The target is a DUF3892 domain-containing protein from Nitrososphaerota.

Target sequence: MEEYEITCVKQDFFGNITHVEVNGKELRSETIVHWLRIKKYSFYTYKEDNKVYIYPKKNWLSGWFLTTDPYSDQANNLEFLCKC

Starting nanobody, numbered sequentially along the chain: QVQLVETGGGLVQAGGSLRLSCATSGFTVSTYDMGWYRQAPGKERELVASILRRGSTYYADSVKGRFTISRDNAKNTISLEMNSLKPDDTAVYYCNIDPDLEHDEDNWGQGTQVTVSS

Folding the sequences together gives this model.
């Protein structure tokens, strides 16, 4: 399965990830969620020089979002990514 | 020129079955990732099932265990077998190539209506 790095993100006022950058191209987070859910691509980033994978997770109020830890109760686990 | 034609829809009682077919031309179905989608009145189009070129499949939670996507490379078609149909499955159903990182084409067909009565 092809793997791609997410290099930076954009967030709205509430901290929700709305866009990401992959290979210099800006993509909506919904597109990344779609590809992750159908297992077409893998996405990763680096936290403190450690490779970490990106996962889709569902919140019943806000819908699908991106996370580095789908089993954690931490709501802000993507804050470490560079802002675009 | 890419063309996609959906057939096999109709009116069926709850608990019934239908088999949808997607006839494709202008590309070889086995070399692309493909999906079935549906759109009910007043709702956004949603993914129902995918079949990747390497053969793995995905199903939305709402249809898992009831629907089966398949591909026939000799006929250049994909199909969706729908069992245990519910009124909530009522929608227009579409097939399409799943988008990829560089793909920007829009090839939607007219779709096929599925209506499930209680």
């Amino acid at each position: 399965m092809e793997e791609y790095e997410i290099t930076c993100v954009k967030q709205d006022f509430f901290g929700n990830i709305t866009h990401v950058e992959v290979n210099g191209k800006e993509l909506r987070s919904e597109t990344i969620v779609h590809w992750l859910r159908i297992k077409k691509y893998s996405f990763y980033t680096y936290k403190e020089d450690n490779k970490v994978y990106i996962y889709p997770k569902k919140n019943w109020l806000s819908g699908w979002f991106l996370t580095t830890d789908p089993y954690s109760d931490q709501a802000n686990n993507l804050e470490f990514l560079c802002k675009c | 020129q890419v063309q996609l034609v959906e057939t096999g829809g109709g009116l069926v009682q709850a608990g019934g079955s239908l088999r949808l077919s997607c006839a494709t031309s202008g590309f070889t179905v086995s070399t692309y990732d493909m999906g079935w989608y549906r759109q009910a009145p007043g709702k956004e189009r949603e993914l129902v099932a995918s079949i990747l070129r390497r053969g793995s499949t995905y199903y939305a939670d709402s249809v898992k265990g009831r629907f089966t996507i398949s591909r026939d490379n000799a006929k250049n078609t994909i199909s969706l077998e729908m069992n245990s149909l519910k009124p909530d499955d009522t929608a227009v159903y579409y097939c399409n190539i799943d988008p990829d990182l560089e793909h920007d084409e829009d090839n939607w067909g007219q779709g096929t209506q599925v209506t499930v009565s209680s």

Every structure here is a computer prediction, and every verdict on binding is drawn from those models rather than from measurement.

## Step 1: D98L

The first substitution, D98L, is in the nanobody's CDR3. D98 rests against the target's H34 and hydrogen-bonds to it, while holding target K40 through a salt bridge and a backbone hydrogen bond.

The change is expected to hurt binding. Leucine only grazes target I38, and the nanobody's D33 and P99 each lose a contact with K40. A hydrocarbon side chain cannot replace the carboxylate's polar bonds, and their loss probably loosens the neighbors too. The starting design remains the current lead.

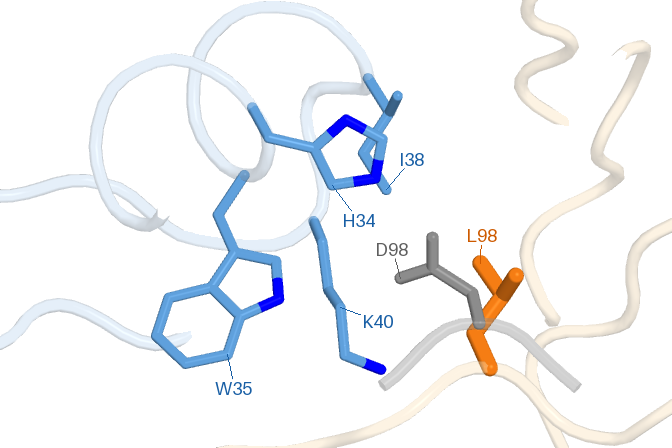
D98L beside target H34, W35, I38 and K40, with the old side chain in gray, the new one in orange and target residues in blue. Dashes in these pictures mark polar contacts in a single prediction; the text follows the consensus of the predictions, so the two can differ.

## Step 2: L52I

L52, in CDR2, makes only glancing contact with target I38, K39 and K40. L52I keeps its size and hydrophobicity but moves the side chain's branch closer to the backbone.

This is expected to hurt badly, and the variant has no reliable modelled placement on the target. Such light contacts do not explain so large an effect, though the new branch may disturb the shape of CDR2. L52 stays.

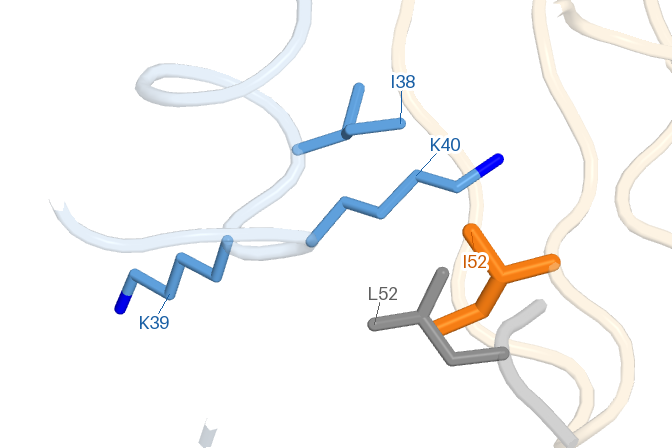
L52I with target I38, K39 and K40.

## Step 3: D33Y

D33Y puts an aromatic ring in CDR1, where the aspartate lies against target K40 and forms a salt bridge with it.

Binding is expected to suffer greatly, and no trustworthy complex emerges. Tyrosine removes a negative charge beside the lysine and adds considerable bulk, either of which could be responsible. The current lead is unchanged.

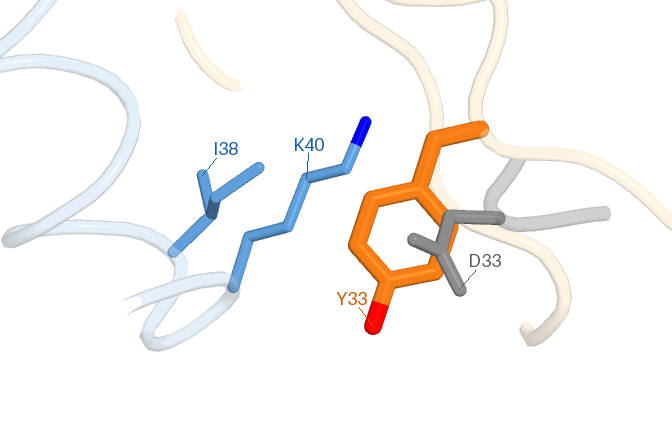
D33Y with target I38 and K40.

## Step 4: L101I

L101, in CDR3, nestles against target Y4 and W35 and makes backbone hydrogen bonds with K25 and Y41. The substitution is L101I.

This one is expected to help. Isoleucine keeps the contacts with Y4 and W35 and also leans on Y41, although the backbone hydrogen bonds are absent from this model. Its shape probably fits this aromatic patch better, a reminder that isomers need not be interchangeable. The L101I variant becomes the current lead.

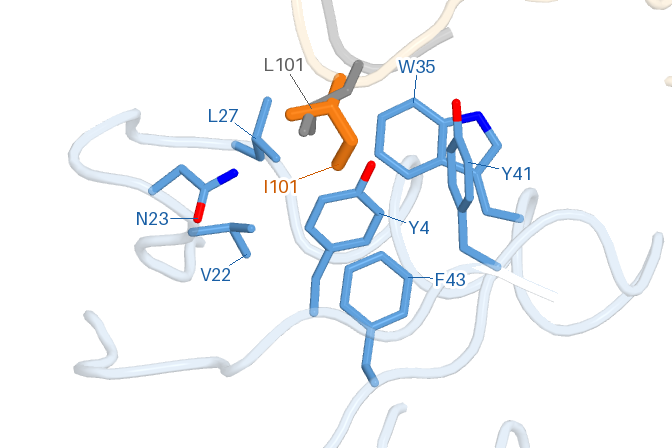
L101I among target Y4, V22, N23, L27, W35, Y41 and F43.

## Step 5: D98E

In the current lead, D98 hydrogen-bonds to target W35 as well as keeping its ties to H34 and K40. D98E preserves the charge and lengthens the side chain by a methylene group.

The longer acid is expected to hurt. It still hydrogen-bonds to H34 and now touches I38, but the bonds to W35 and K40 disappear, and nanobody D33 no longer lies snugly against K40. The site seems to need the carboxylate at aspartate's shorter reach, so D98 is kept.

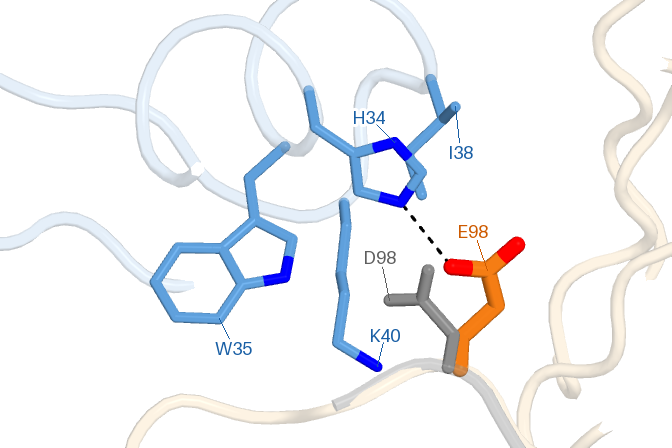
D98E with target H34, W35, I38 and K40.

## Step 6: Y58W and E105V

This step pairs Y58W in CDR2 with E105V in CDR3. Y58 lies against R37 and I38 of a target helix and hydrogen-bonds to R37, while E105 has no consistent contact with the target.

Together they are expected to hurt. Tryptophan still covers R37 and I38 and hydrogen-bonds to the backbone of R37, and V105 makes no lasting contact either. The larger ring may fit less well, or the valine may alter CDR3, but the effects cannot be separated. Neither is carried forward.

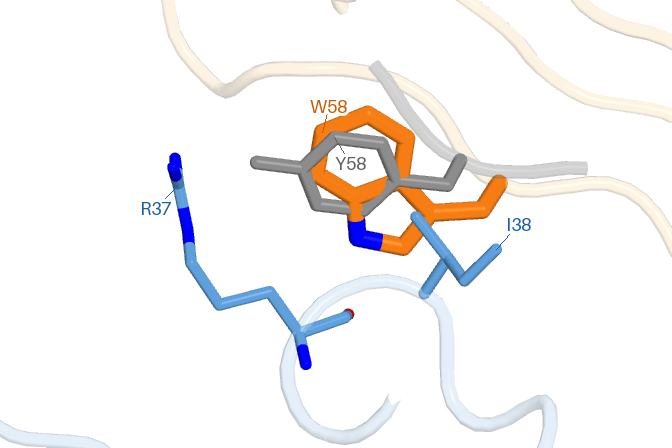
Y58W with target R37 and I38.

## Step 7: D98M

D98M offers a flexible, uncharged side chain in place of the aspartate that links target H34, W35 and K40.

The expected harm is large, and the complex can no longer be modelled with confidence. Methionine cannot form a salt bridge and is a poor hydrogen-bond partner, so flexibility apparently does not make up for the missing carboxylate. The current lead stands.

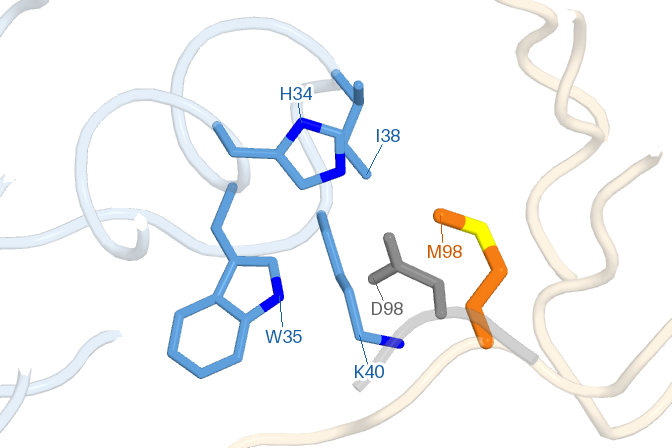
D98M with target H34, W35, I38 and K40.

## Step 8: D98E and D104E

Two CDR3 aspartates are lengthened together by D98E and D104E. D98 bonds to target H34, W35 and K40, whereas D104 has no persistent partner on the target.

The pair is expected to hurt binding. E98 again keeps a hydrogen bond to H34 and touches I38 while losing W35 and K40, and nanobody D33 again loses its close fit with K40. E104 gains no stable contact. Since D98E alone behaves this way in step 5, it is the likely cause. Both substitutions are dropped.

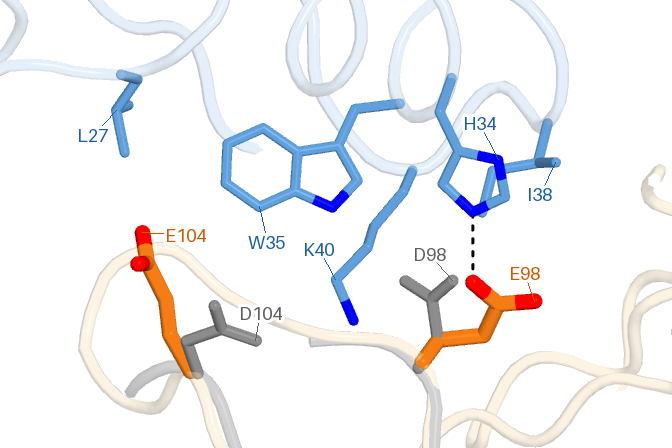
D98E and D104E with target L27, H34, W35, I38 and K40.

## Step 9: D100T

D100, in CDR3, only brushes target W35, K40 and Y41. D100T replaces it with a small, neutral, branched residue.

The model expects this to help. Threonine touches the same residues just as lightly, but nanobody P99 now settles against W35, and nanobody R53 no longer sits close to the like-charged K40. The benefit is therefore probably indirect, through a small adjustment in how the loops sit. It also suggests that an acid near a lysine is not automatically useful. D100T joins L101I in the current lead.

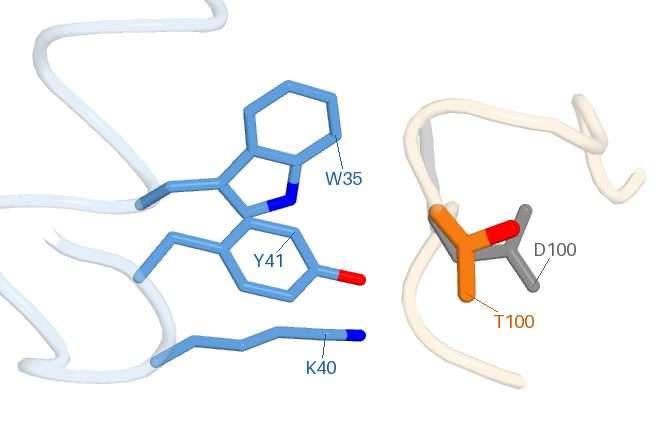
D100T with target W35, K40 and Y41.

## Step 10: D98E

D98E is now tried with T100 in place. Here too, the aspartate hydrogen-bonds to target H34 and W35 and holds K40 by a salt bridge and a backbone hydrogen bond.

Once more, glutamate is expected to hurt. It bonds to H34 and lies against I38 and K40, but makes no salt bridge. Nanobody I101 gains contact with Y41, while D33 and P99 each give up a contact with K40. Touching the lysine seems a poor substitute for pairing with its charge, and the current lead keeps D98.

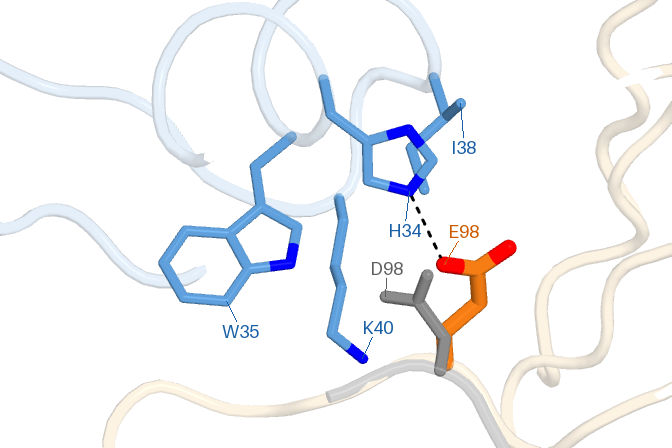
D98E with target H34, W35, I38 and K40.

## Step 11: D33A

D33A trims to a methyl group the CDR1 side chain that lies against target K40 and pairs with its charge.

This is expected to hurt severely, leaving no dependable binding pose. Alanine adds no bulk, so crowding cannot be the explanation. Read alongside D33Y, the result points to the lost salt bridge as the shared problem. D33 is retained.

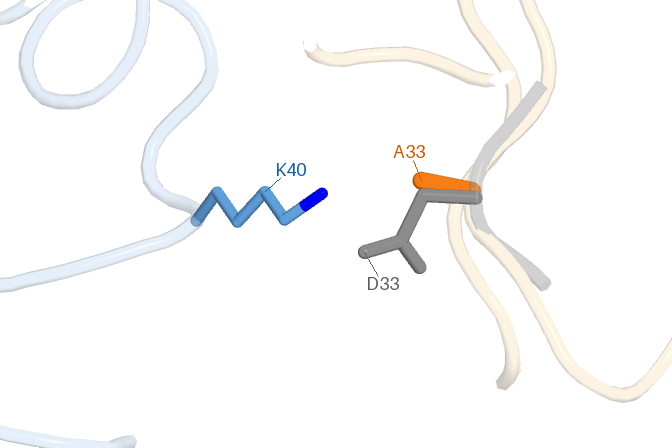
D33A with target K40, the variant overlaid on the earlier design's pose.

## Step 12: D33Y and Y58N

D33Y returns, this time with Y58N. The original residues serve different parts of the target, D33 pairing with K40 and Y58 covering R37 and I38 with a hydrogen bond to R37.

The combination is expected to hurt a great deal, and its position on the target is uncertain. D33Y was enough to do this in step 3, so little can be learned about asparagine at 58. The current lead takes neither.

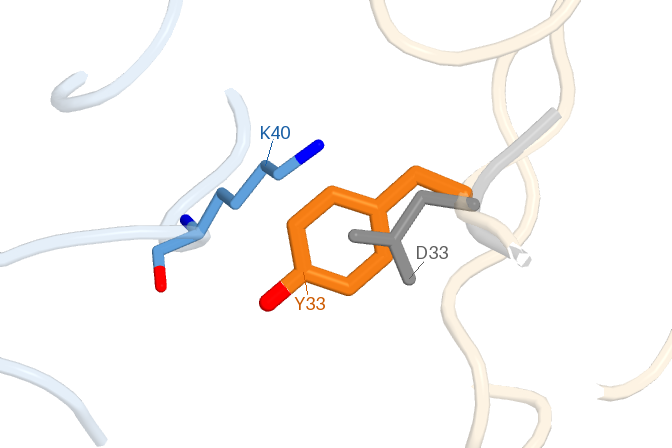
D33Y with target K40, the variant superimposed on the earlier design's pose.

## Step 13: D98L

D98L is revisited in the design carrying T100 and I101, where D98 still ties together target H34, W35 and K40.

Here leucine is expected to hurt heavily, and no convincing complex is predicted. The gains elsewhere in CDR3 do not appear to reduce the nanobody's dependence on this aspartate's polar bonds. D98 stays in the current lead.

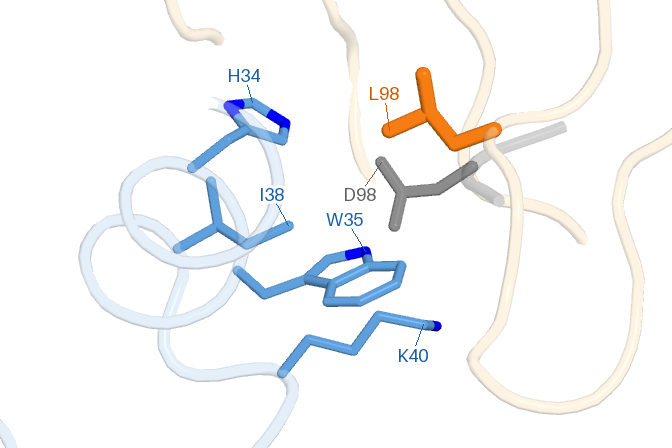
D98L with target H34, W35, I38 and K40.

## Step 14: R53S and I101M

R53S in CDR2 comes with I101M in CDR3. In the current lead, R53 has no regular contact with the target, while I101 sits in a hydrophobic patch formed by target Y4, V22, W35 and F43.

Considerable harm is expected, and the model cannot settle on a pose. Unbranched methionine may fill the patch less well than isoleucine, but R53 could also matter to the shape of its loop. Neither substitution is tested alone, and both are discarded.

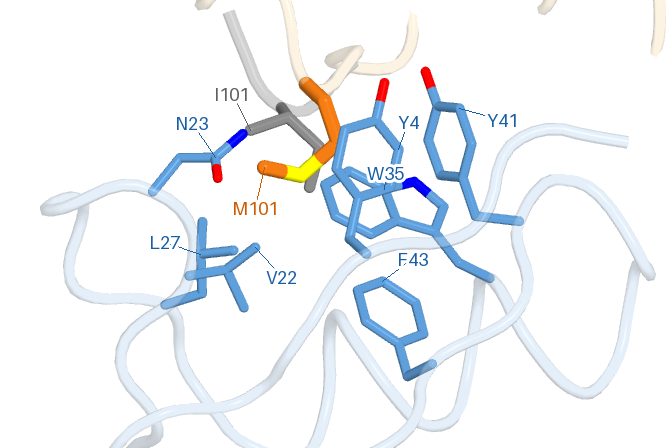
I101M among target Y4, V22, N23, L27, W35, Y41 and F43.

## Step 15: Y58V

Y58V puts a short hydrophobic side chain in place of the ring that spans target R37 and I38 and hydrogen-bonds to R37.

Valine is expected to hurt substantially. It reaches I38 but not R37. Elsewhere, nanobody D33 loses its close fit with K40 and D98 its hydrogen bond to W35, although I101 gains contact and a backbone hydrogen bond with Y41. Valine is probably too small to span both helix residues, letting the interface shift. The current lead does not change.

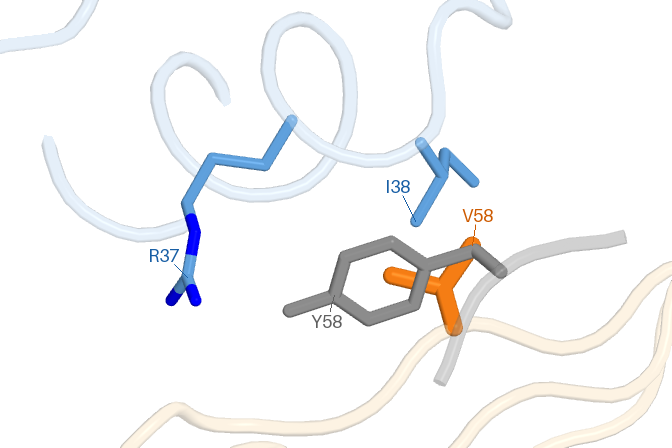
Y58V with target R37 and I38.

## Step 16: R54Y and Y58F

Both R54Y and Y58F fall in CDR2. R54 just skims target M1, while Y58 lies across R37 and I38 and hydrogen-bonds to R37.

Together, these are expected to help. F58 keeps the contacts with R37 and I38 without the hydrogen bond, and Y54 finds no lasting partner. The ring at 58 thus seems to matter more than its hydroxyl. Removing R54 may also ease repulsion from this lysine-rich face of the target, but no new contact explains the gain, and neither substitution can be credited alone. Both enter the current lead.

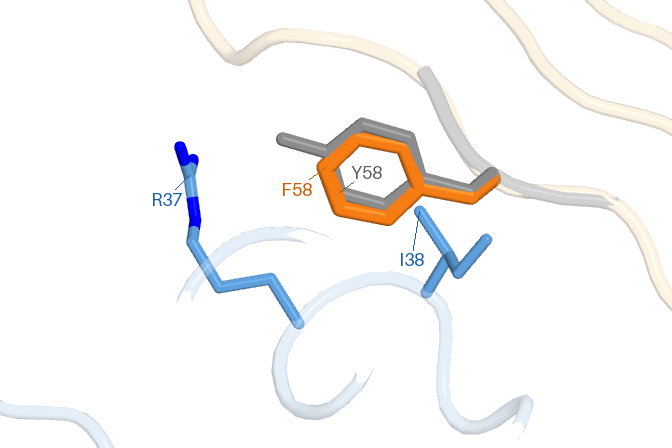
Y58F with target R37 and I38.

## Step 17: P99Y

P99, in CDR3, rests against target W35 and makes backbone hydrogen bonds with W35 and K40. P99Y exchanges its compact ring for a large aromatic side chain.

A large loss is expected: tyrosine hurts enough that no credible pose remains. Proline restricts the backbone and probably holds it in position for those bonds, while tyrosine frees it and may also crowd W35. P99 is kept.

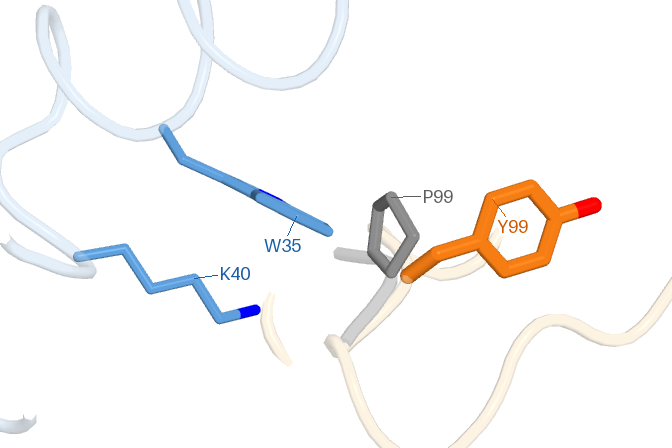
P99Y with target W35 and K40.

## Step 18: F58E

F58E places an acid where the phenylalanine ring lies against target R37 and I38, close to K39.

The substitution is expected to hurt sharply. Glutamate touches I38 and K39 and even forms a salt bridge with K39, but it loses R37. In CDR3, P99 also loses its side-chain contact with target W35, and I101 its contact with V22. An exposed salt bridge apparently cannot repay the loss of the ring's broad surface, so F58 stays.

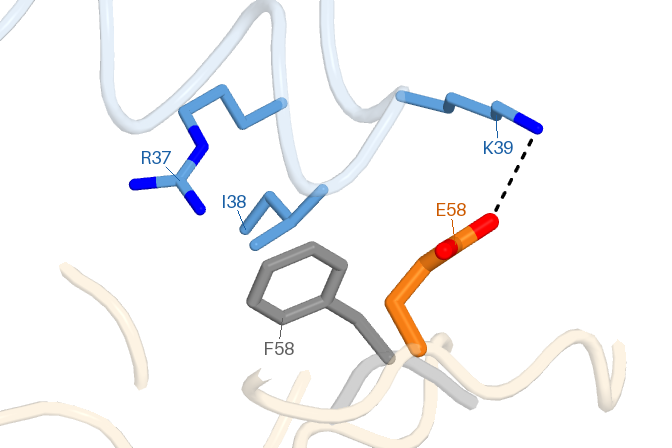
F58E with target R37, I38 and K39.

## What the predictions favor

The best design is the lead from step 16, carrying R54Y, Y58F, D100T and L101I. It is predicted to bind far better than the starting nanobody, though its modelled interface is only moderately confident.

Final sequence: QVQLVETGGGLVQAGGSLRLSCATSGFTVSTYDMGWYRQAPGKERELVASILRYGSTFYADSVKGRFTISRDNAKNTISLEMNSLKPDDTAVYYCNIDPTIEHDEDNWGQGTQVTVSS

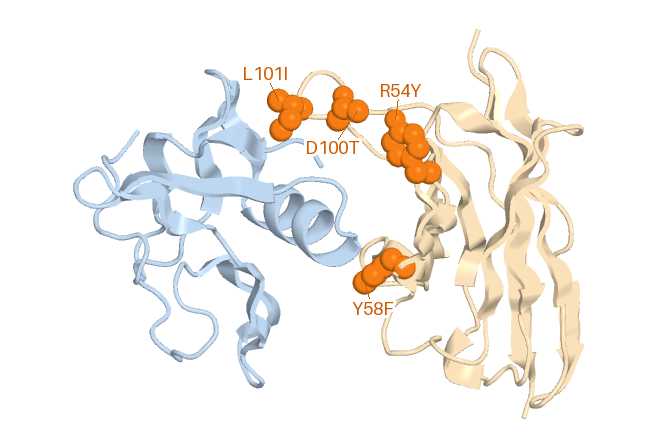
The whole final complex, with the target in pale blue, the nanobody in pale orange and side chains that differ from the start as orange spheres.

The predictions favor a binder that surrounds target K40 with aspartates at positions 33 and 98. D98 also hydrogen-bonds to target H34 and W35, and even glutamate does not replace it. Proline at 99 is favored beside W35, with neutral threonine preferred to aspartate at 100.

Hydrophobic contacts complete the interface. Isoleucine at 101 suits the patch of target Y4, V22, W35 and F43, while backbone hydrogen bonds tie nanobody I101 and E102 to target K25. Position 58 favors a ring the size of phenylalanine or tyrosine across target R37 and I38. Nanobody L52 rests against target K40, and framework L47 against H34.

The models argue against removing either key aspartate, lengthening D98, swapping L52 for isoleucine, replacing P99 with a bulky aromatic, or trading the ring at 58 for a small or acidic side chain, even one that gains a salt bridge.